# Shaping a nanobody around a dehydrogenase helix

A phenylalanine juts from a helix of our target, a short-chain dehydrogenase from Bradyrhizobium. Aspartates and small hydrophobic residues share that helix, and a loop leads from it into a strand bearing a tryptophan.

The target sequence is: MSGELRNCNVVITGASAGVGRAAAHRFARAGARVGLIARDADALNDVKGELEGLGGAGFVAPADVSNPDEVFAAADSIVRQFGPIDVWINDAMVTVFSPVWKTSRA

The starting nanobody (VHH) is: QVQLVESGGGLVQAGGSLRLSCAASGFTFPIYATYWYRQAPGKEREWVAAISPSDGSTEYADSVKGRFTISRDNAKNTVYLQMNSLKPEDTAVYYCYVLSSGAYWGQGTQVTVSA

Here is the predicted structure of the unmutated complex.
Amino acid sequence: MSGELRNCNVVITGASAGVGRAAAHRFARAGARVGLIARDADALNDVKGELEGLGGAGFVAPADVSNPDEVFAAADSIVRQFGPIDVWINDAMVTVFSPVWKTSRA
Amino acid sequence: QVQLVESGGGLVQAGGSLRLSCAASGFTFPIYATYWYRQAPGKEREWVAAISPSDGSTEYADSVKGRFTISRDNAKNTVYLQMNSLKPEDTAVYYCYVLSSGAYWGQGTQVTVSA
């Protein structure tokens, strides 16, 4: 099991399925601590368990990824748990990469 | 462009006080949290204090509770760390770290506490 990213703190949005879940697995195999942001808390708990089995750590931070306030509140909880974020992955759910963050804050 | 500028560091005798500032500019996205970290020579960077502008909540590392106070001036977009009853063990470079449209570090300000 590789430890090249031991003490590396990663945040992944859209982490419950698809490309986001696969990215979480890859970082965990490398020993990273992964903050998992998605709406479905049960799915995130499943992913957390998978990461721990791969030699990494997971922290479940449920949020509606179309809502920037919720995403960054979730990120705050991850920083408080793991420390400063080294890598931030915005994984595609359609709403995550829309300009909603720029407009929804106003 | 985003800038975080720490200031207020310096040399102080044990028992003294300093007030650090973290001035933020160029952010087009709200600041969701600000943290102070410090790094002493030969040690890993450690968390000191946090403030969330959204609800005003604060937290402190056990080693600084009762001595340090984090606060925010929204009009100046500046976060402060009031450091009282300073000890030689507090000697470090102090960094602010901000969550906004991403995660950002300041350049750091040196605090040196002489016995």

All structures and outcomes here come from a structural model, so they are plausible predictions that no experiment has checked. Residues are numbered sequentially along each chain, without an antibody numbering scheme, and every mutation is in the binder.

## CDR1 and CDR3 along the helix

Q: The starting nanobody has no reliable placement on the target, so its contacts are unknown. What do F29S and A33Y in CDR1 do together?

A: The variant is predicted to bind far better and becomes the parent sequence. Y33 rests against target F72, A73 and D76, while S29 makes no lasting contact. That suggests the tyrosine supplies a foothold, although the two effects cannot be separated.

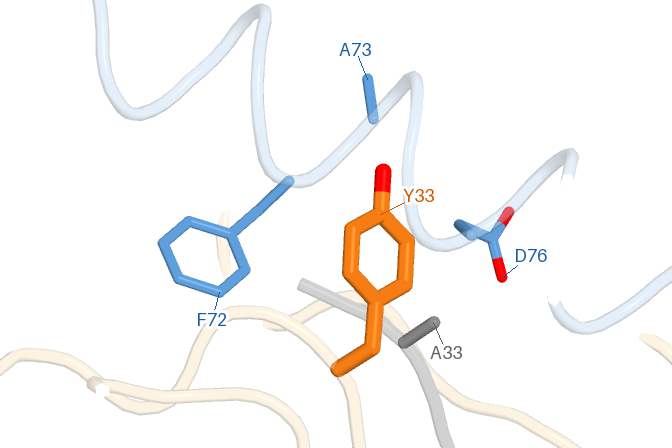
A33Y beside target F72, A73 and D76, with the old side chain gray, the new one orange and target residues blue. These views use one predicted model apiece and draw its polar contacts as dashes; only those that persist from model to model count as bonds in the text.

Q: In CDR3, L99 lies against target F72 and A75. How does L99F fare?

A: It scores far below the parent sequence. The model can no longer place the binder with confidence, perhaps because a broad, rigid ring does not fit where leucine does.

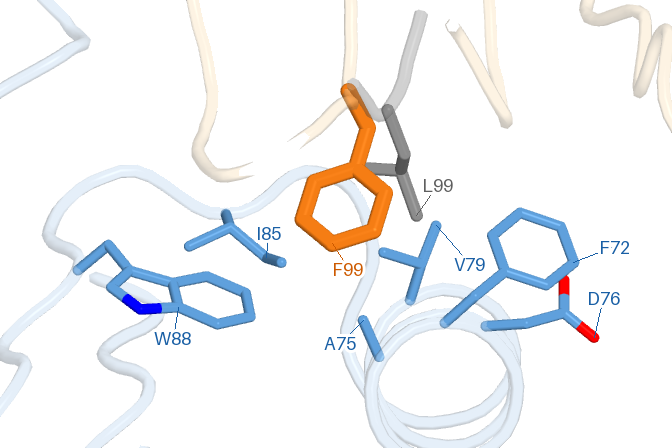
L99F with target F72, A75, D76, V79, I85 and W88.

Q: Binder Y33 meets target F72, A73 and D76, and A50 in CDR2 grazes target R80. Y97 in CDR3 touches target V79 and P84 and hydrogen-bonds to the I85 backbone. What about Y33K, A50Y and Y97W together?

A: Predicted binding is far worse, with no dependable pose. Losing either tyrosine's contacts or crowding position 50 could be responsible, and no single mutation can be blamed.

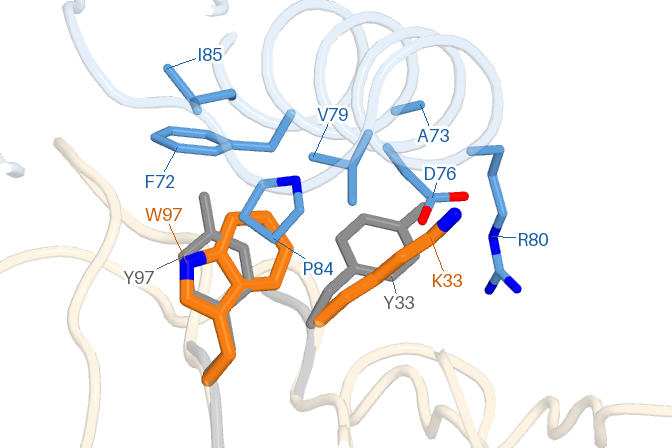
Y97W and Y33K overlaid on the parent's pose, with target F72, A73, D76, V79, R80, P84 and I85.

Q: Binder Y35, in CDR1, hydrogen-bonds to target D76 and leans on V79. What happens with Y35V?

A: The variant falls far below the parent sequence and has no settled placement. Valine cannot make that hydrogen bond and is probably too short to fill the space.

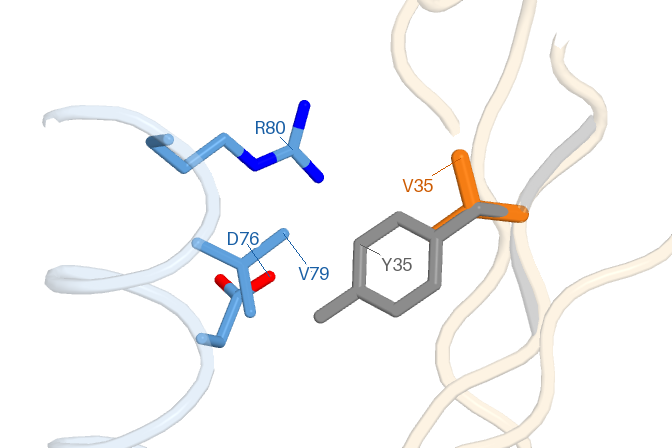
Y35V overlaid on the parent's pose, with target D76, V79 and R80.

Q: And Y35W, which offers target D76 and V79 a larger ring in place of that tyrosine?

A: This too is predicted to bind far worse, with an uncertain pose. Tryptophan can donate a hydrogen bond, but from a different position, so the site seems to need tyrosine's particular shape and reach.

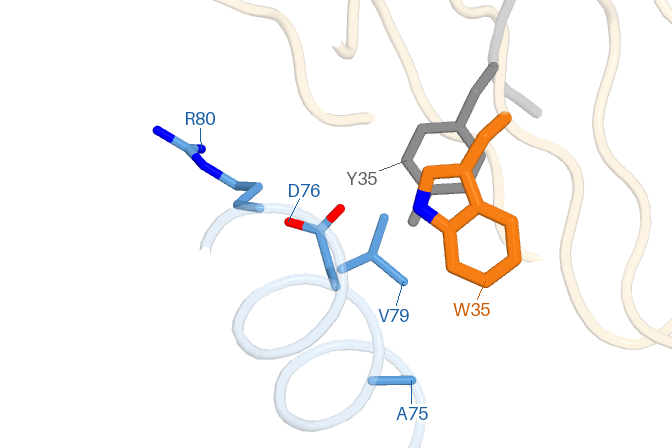
Y35W with target A75, D76, V79 and R80.

Q: Binder Y33 covers target F72, A73 and D76. What does removing its hydroxyl with Y33F do?

A: The variant scores below the parent sequence. F33 touches the same residues, so the contacts do not explain the drop. A polar group may simply be more comfortable beside the target's aspartate.

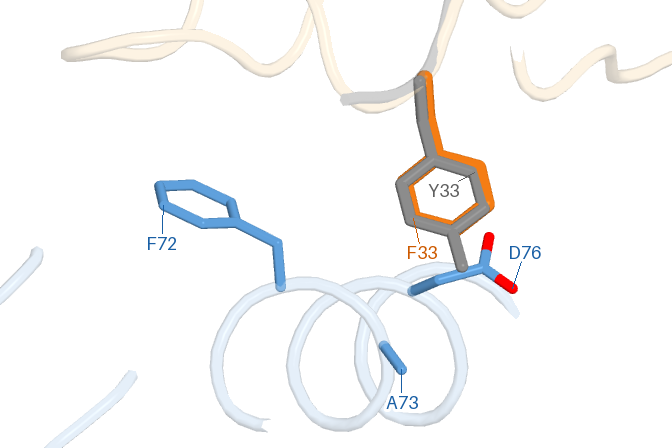
Y33F with target F72, A73 and D76.

Q: Back in CDR3, what if L99Y replaces the leucine on target F72 and A75?

A: It is predicted to bind far worse. As with phenylalanine, no convincing pose emerges, which strengthens the inference that aromatic rings fit poorly here.

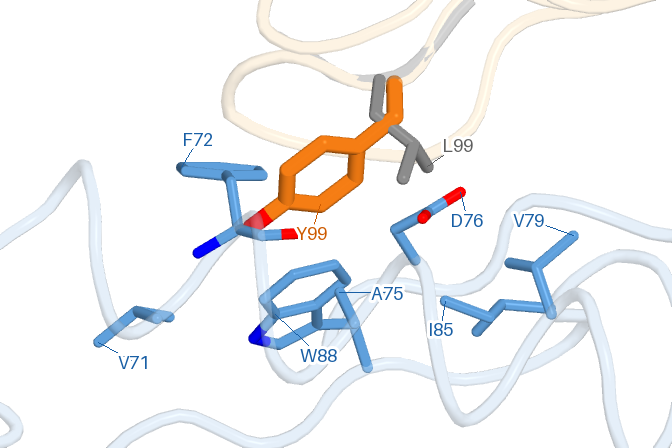
L99Y overlaid on the parent's pose, with target V71, F72, A75, D76, V79, I85 and W88.

Q: Y33M swaps the ring on target F72, A73 and D76 for a flexible, nonpolar chain. How does it compare?

A: It scores below the parent sequence. M33 keeps only the contact with target D76, and binder L99 loses target F72 as well. Methionine appears to support the packing around that phenylalanine less well.

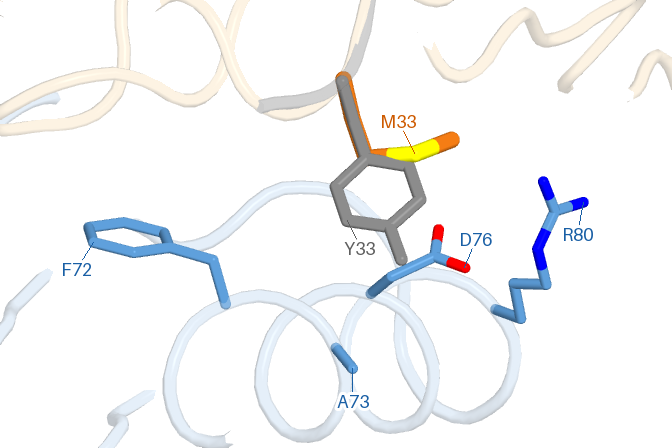
Y33M with target F72, A73, D76 and R80.

## Around target F72 and the neighboring strand

Q: S101 in CDR3 only brushes target F72. What does S101W do?

A: It is predicted to bind far better and joins the parent sequence. W101 lies against target P68, V71 and F72, and makes a backbone hydrogen bond to N90. The binder shifts and its Y97 loses target V79, but burying a broad hydrophobic surface probably outweighs that cost.

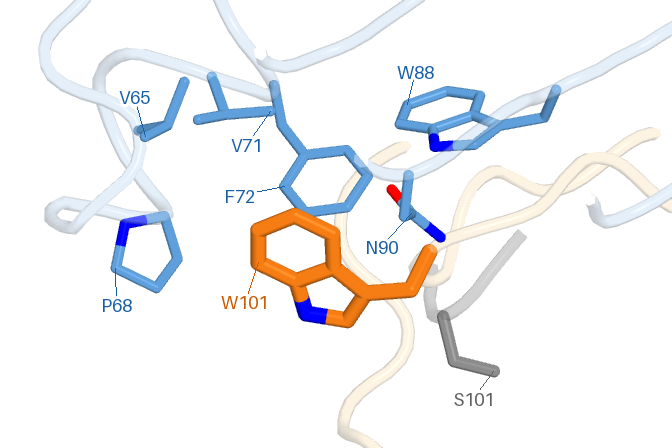
S101W with target V65, P68, V71, F72, W88 and N90.

Q: In this new parent, Y33 still sits on target F72, A73 and D76. What is the effect of Y33N?

A: The variant scores above the parent sequence and replaces it. N33 touches target F72 and hydrogen-bonds to its backbone, the pose moves again, and binder L99 gains target I85. Tyrosine and asparagine both carry a neutral hydrogen-bond donor, which phenylalanine and methionine lack, and the shorter asparagine may let the binder settle more snugly.

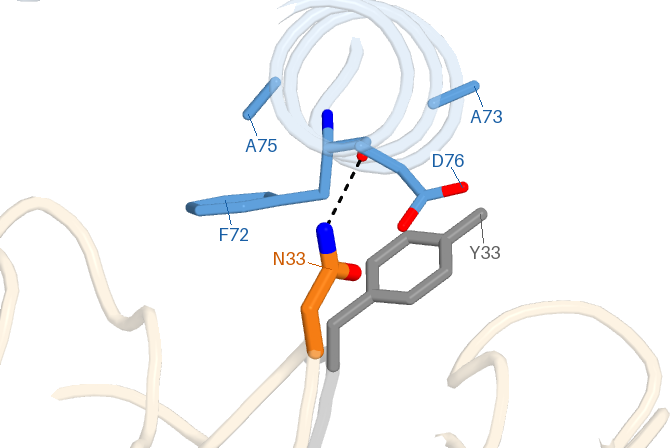
Y33N with target F72, A73, A75 and D76.

Q: Next door in CDR1, Y32 spans target P68 and F72. How does Y32L do?

A: Predicted binding is worse. L32 reaches only target F72, binder W101 loses target P68, and binder L99 trades target F72 for A75. The longer tyrosine seems to help hold both loops in place on the helix.

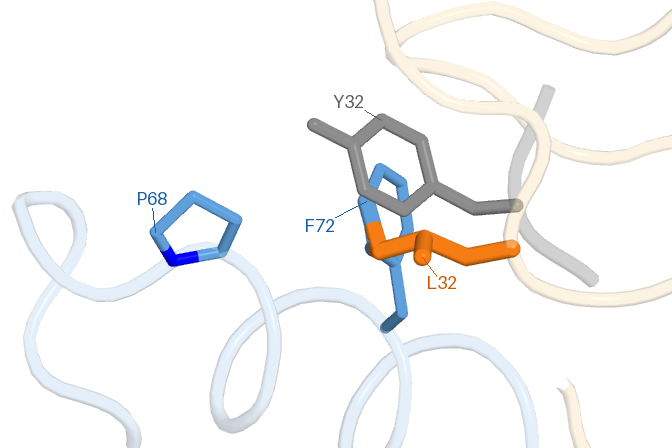
Y32L with target P68 and F72.

Q: Binder L99 now nestles among target F72, I85 and W88. What follows from L99P?

A: The variant scores far below the parent sequence. P99 meets target V79 instead, and in the altered pose binder Y32 loses target P68 and binder W101 loses target F72. Proline probably lacks the reach to bridge helix and strand, and may distort the backbone too.

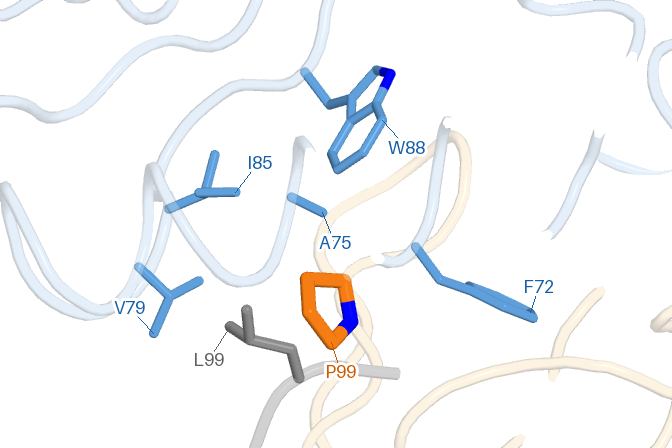
L99P with target F72, A75, V79, I85 and W88.

Q: Binder W101 contacts target P68, V71 and F72, with a backbone hydrogen bond to N90. What about W101I?

A: It is predicted to bind far worse, and the placement becomes unreliable. Hydrophobicity alone seems insufficient, since isoleucine, like serine, cannot cover the area that an indole ring does.

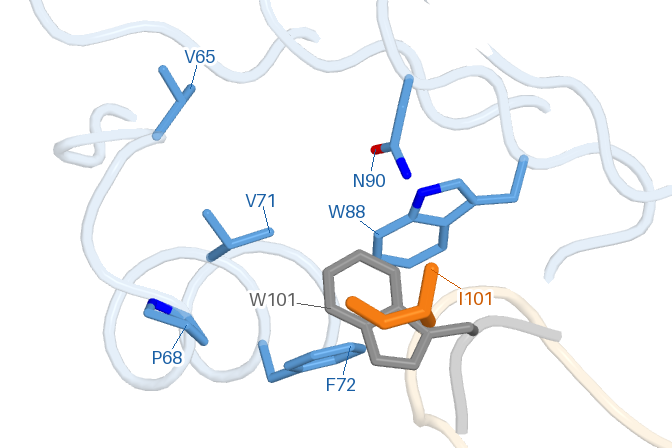
W101I with target V65, P68, V71, F72, W88 and N90.

Q: G102 in CDR3 makes only glancing contact with target W88. How does G102R fare?

A: It lands far below the parent sequence. R102 also just skims target W88, so the contacts offer no explanation. The loop may depend on glycine's backbone freedom.

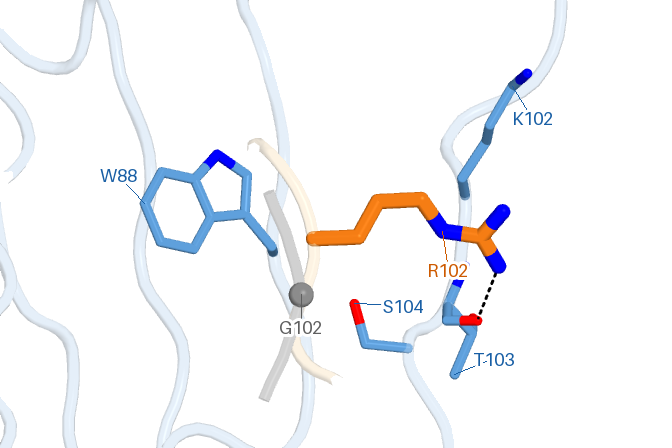
G102R with target W88, K102, T103 and S104.

## CDR2 and the helix's aspartates

Q: Binder S52, P53 and D55 in CDR2 have no consistent contact with the target. What do S52M, P53L and D55G do together?

A: The variant is predicted to bind better, and all three mutations enter the parent sequence. M52 rests on target D76, and the binder's unchanged S54 now touches and hydrogen-bonds to target D69. L53 and G55 form no stable contacts. Added packing, a reshaped loop or less negative charge near an acidic helix could each contribute.

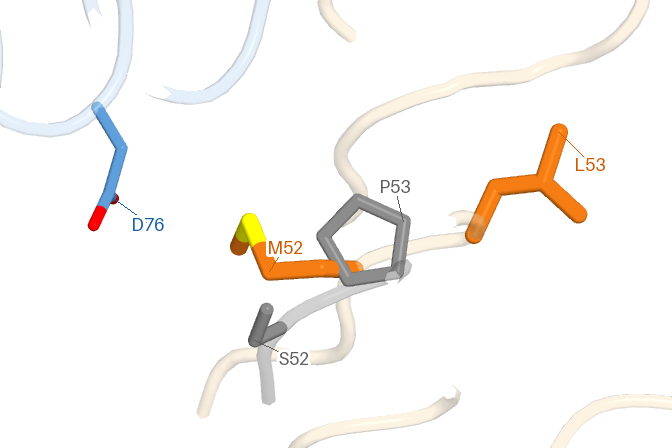
S52M and P53L with target D76.

## The target's loop and strand

Q: Binder Y97 lies on target P84 and I85 and hydrogen-bonds to the I85 backbone. What happens with Y97R?

A: Predicted binding is far worse, and no clear pose remains. Arginine can donate hydrogen bonds, but its flexible, charged chain is probably a poor substitute for a ring on this hydrophobic loop.

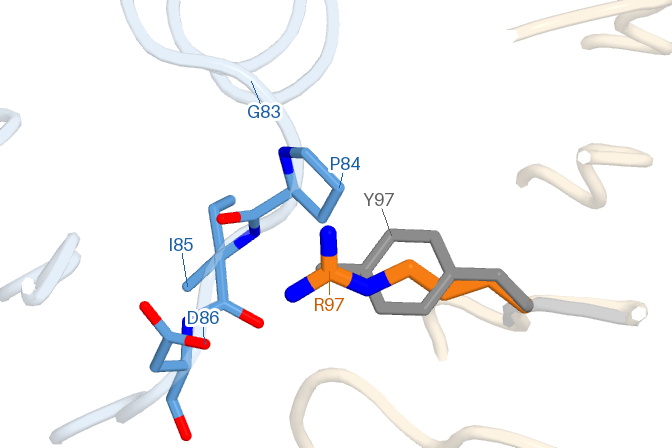
Y97R overlaid on the parent's pose, with target G83, P84, I85 and D86.

Q: Binder N33 touches target F72 and hydrogen-bonds to its backbone, while A103 in CDR3 sits against target I85. How do N33P and A103F fare together?

A: The pair scores far below the parent sequence and cannot be placed reliably. Proline cannot donate the hydrogen bond, and phenylalanine may overfill alanine's space. Either or both could account for the result.

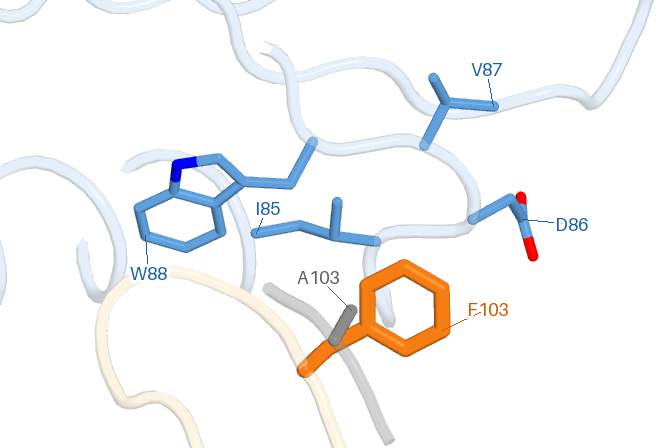
A103F with target I85, D86, V87 and W88.

Q: In CDR3, S100 lightly touches target F72, and G102 grazes target W88. What do S100Q and G102H do?

A: The variant is predicted to bind worse. Q100 still only brushes target F72, and H102 picks up target M93, but binder A103 loses target I85. The new contact may come at the expense of the loop's fit, though neither mutation is tested alone.

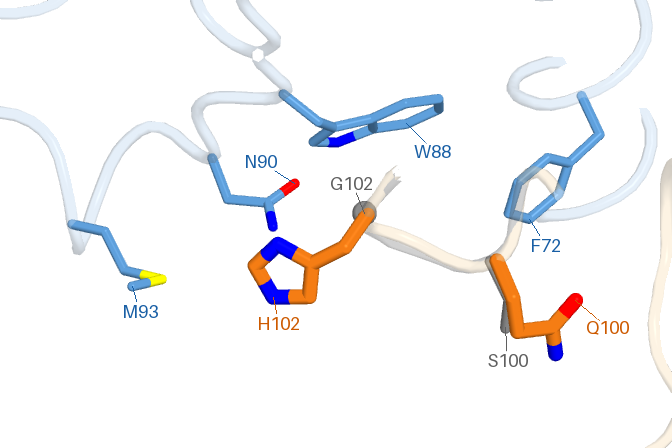
G102H and S100Q with target F72, W88, N90 and M93.

## The whole interface

The best design is the parent sequence that emerges from the CDR2 variant. It carries F29S, A33N, S52M, P53L, D55G and S101W, is predicted to bind far better than the start, and has a confidently modelled interface.

Its sequence is: QVQLVESGGGLVQAGGSLRLSCAASGFTSPIYNTYWYRQAPGKEREWVAAIMLSGGSTEYADSVKGRFTISRDNAKNTVYLQMNSLKPEDTAVYYCYVLSWGAYWGQGTQVTVSA

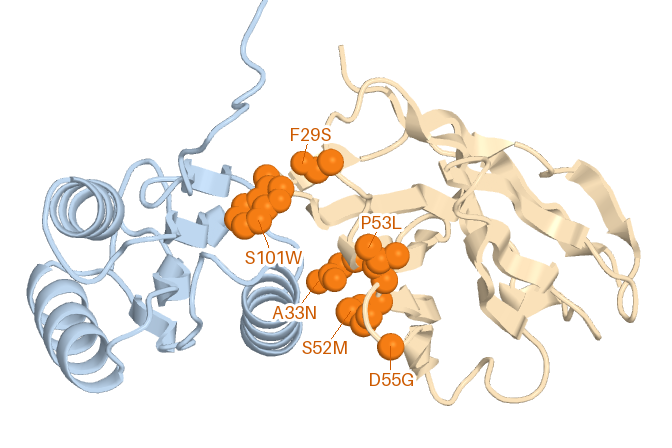
The final complex, with the target pale blue, the binder pale orange and side chains that differ from the start as orange spheres.

The predictions favor a binder that surrounds target F72 with a tyrosine at 32, a small neutral hydrogen-bond donor such as asparagine at 33, a leucine at 99 and a broad tryptophan at 101. Binder Y35 and Y97 each combine ring packing with a hydrogen bond, to target D76 and the I85 backbone respectively.

Around that core, binder A103 meets target I85, and framework Y37 and W105 rest on target P84. The CDR2 mutations are favored as a group, bringing binder M52 and S54 to target D76 and D69.

The predictions argue against aromatic rings or proline at binder position 99, smaller aliphatic residues at 32 and 101, purely nonpolar side chains at 33, and the tested replacements for Y35, Y97 and G102. Throughout, shape and well-placed hydrogen bonds appear to matter more than added bulk.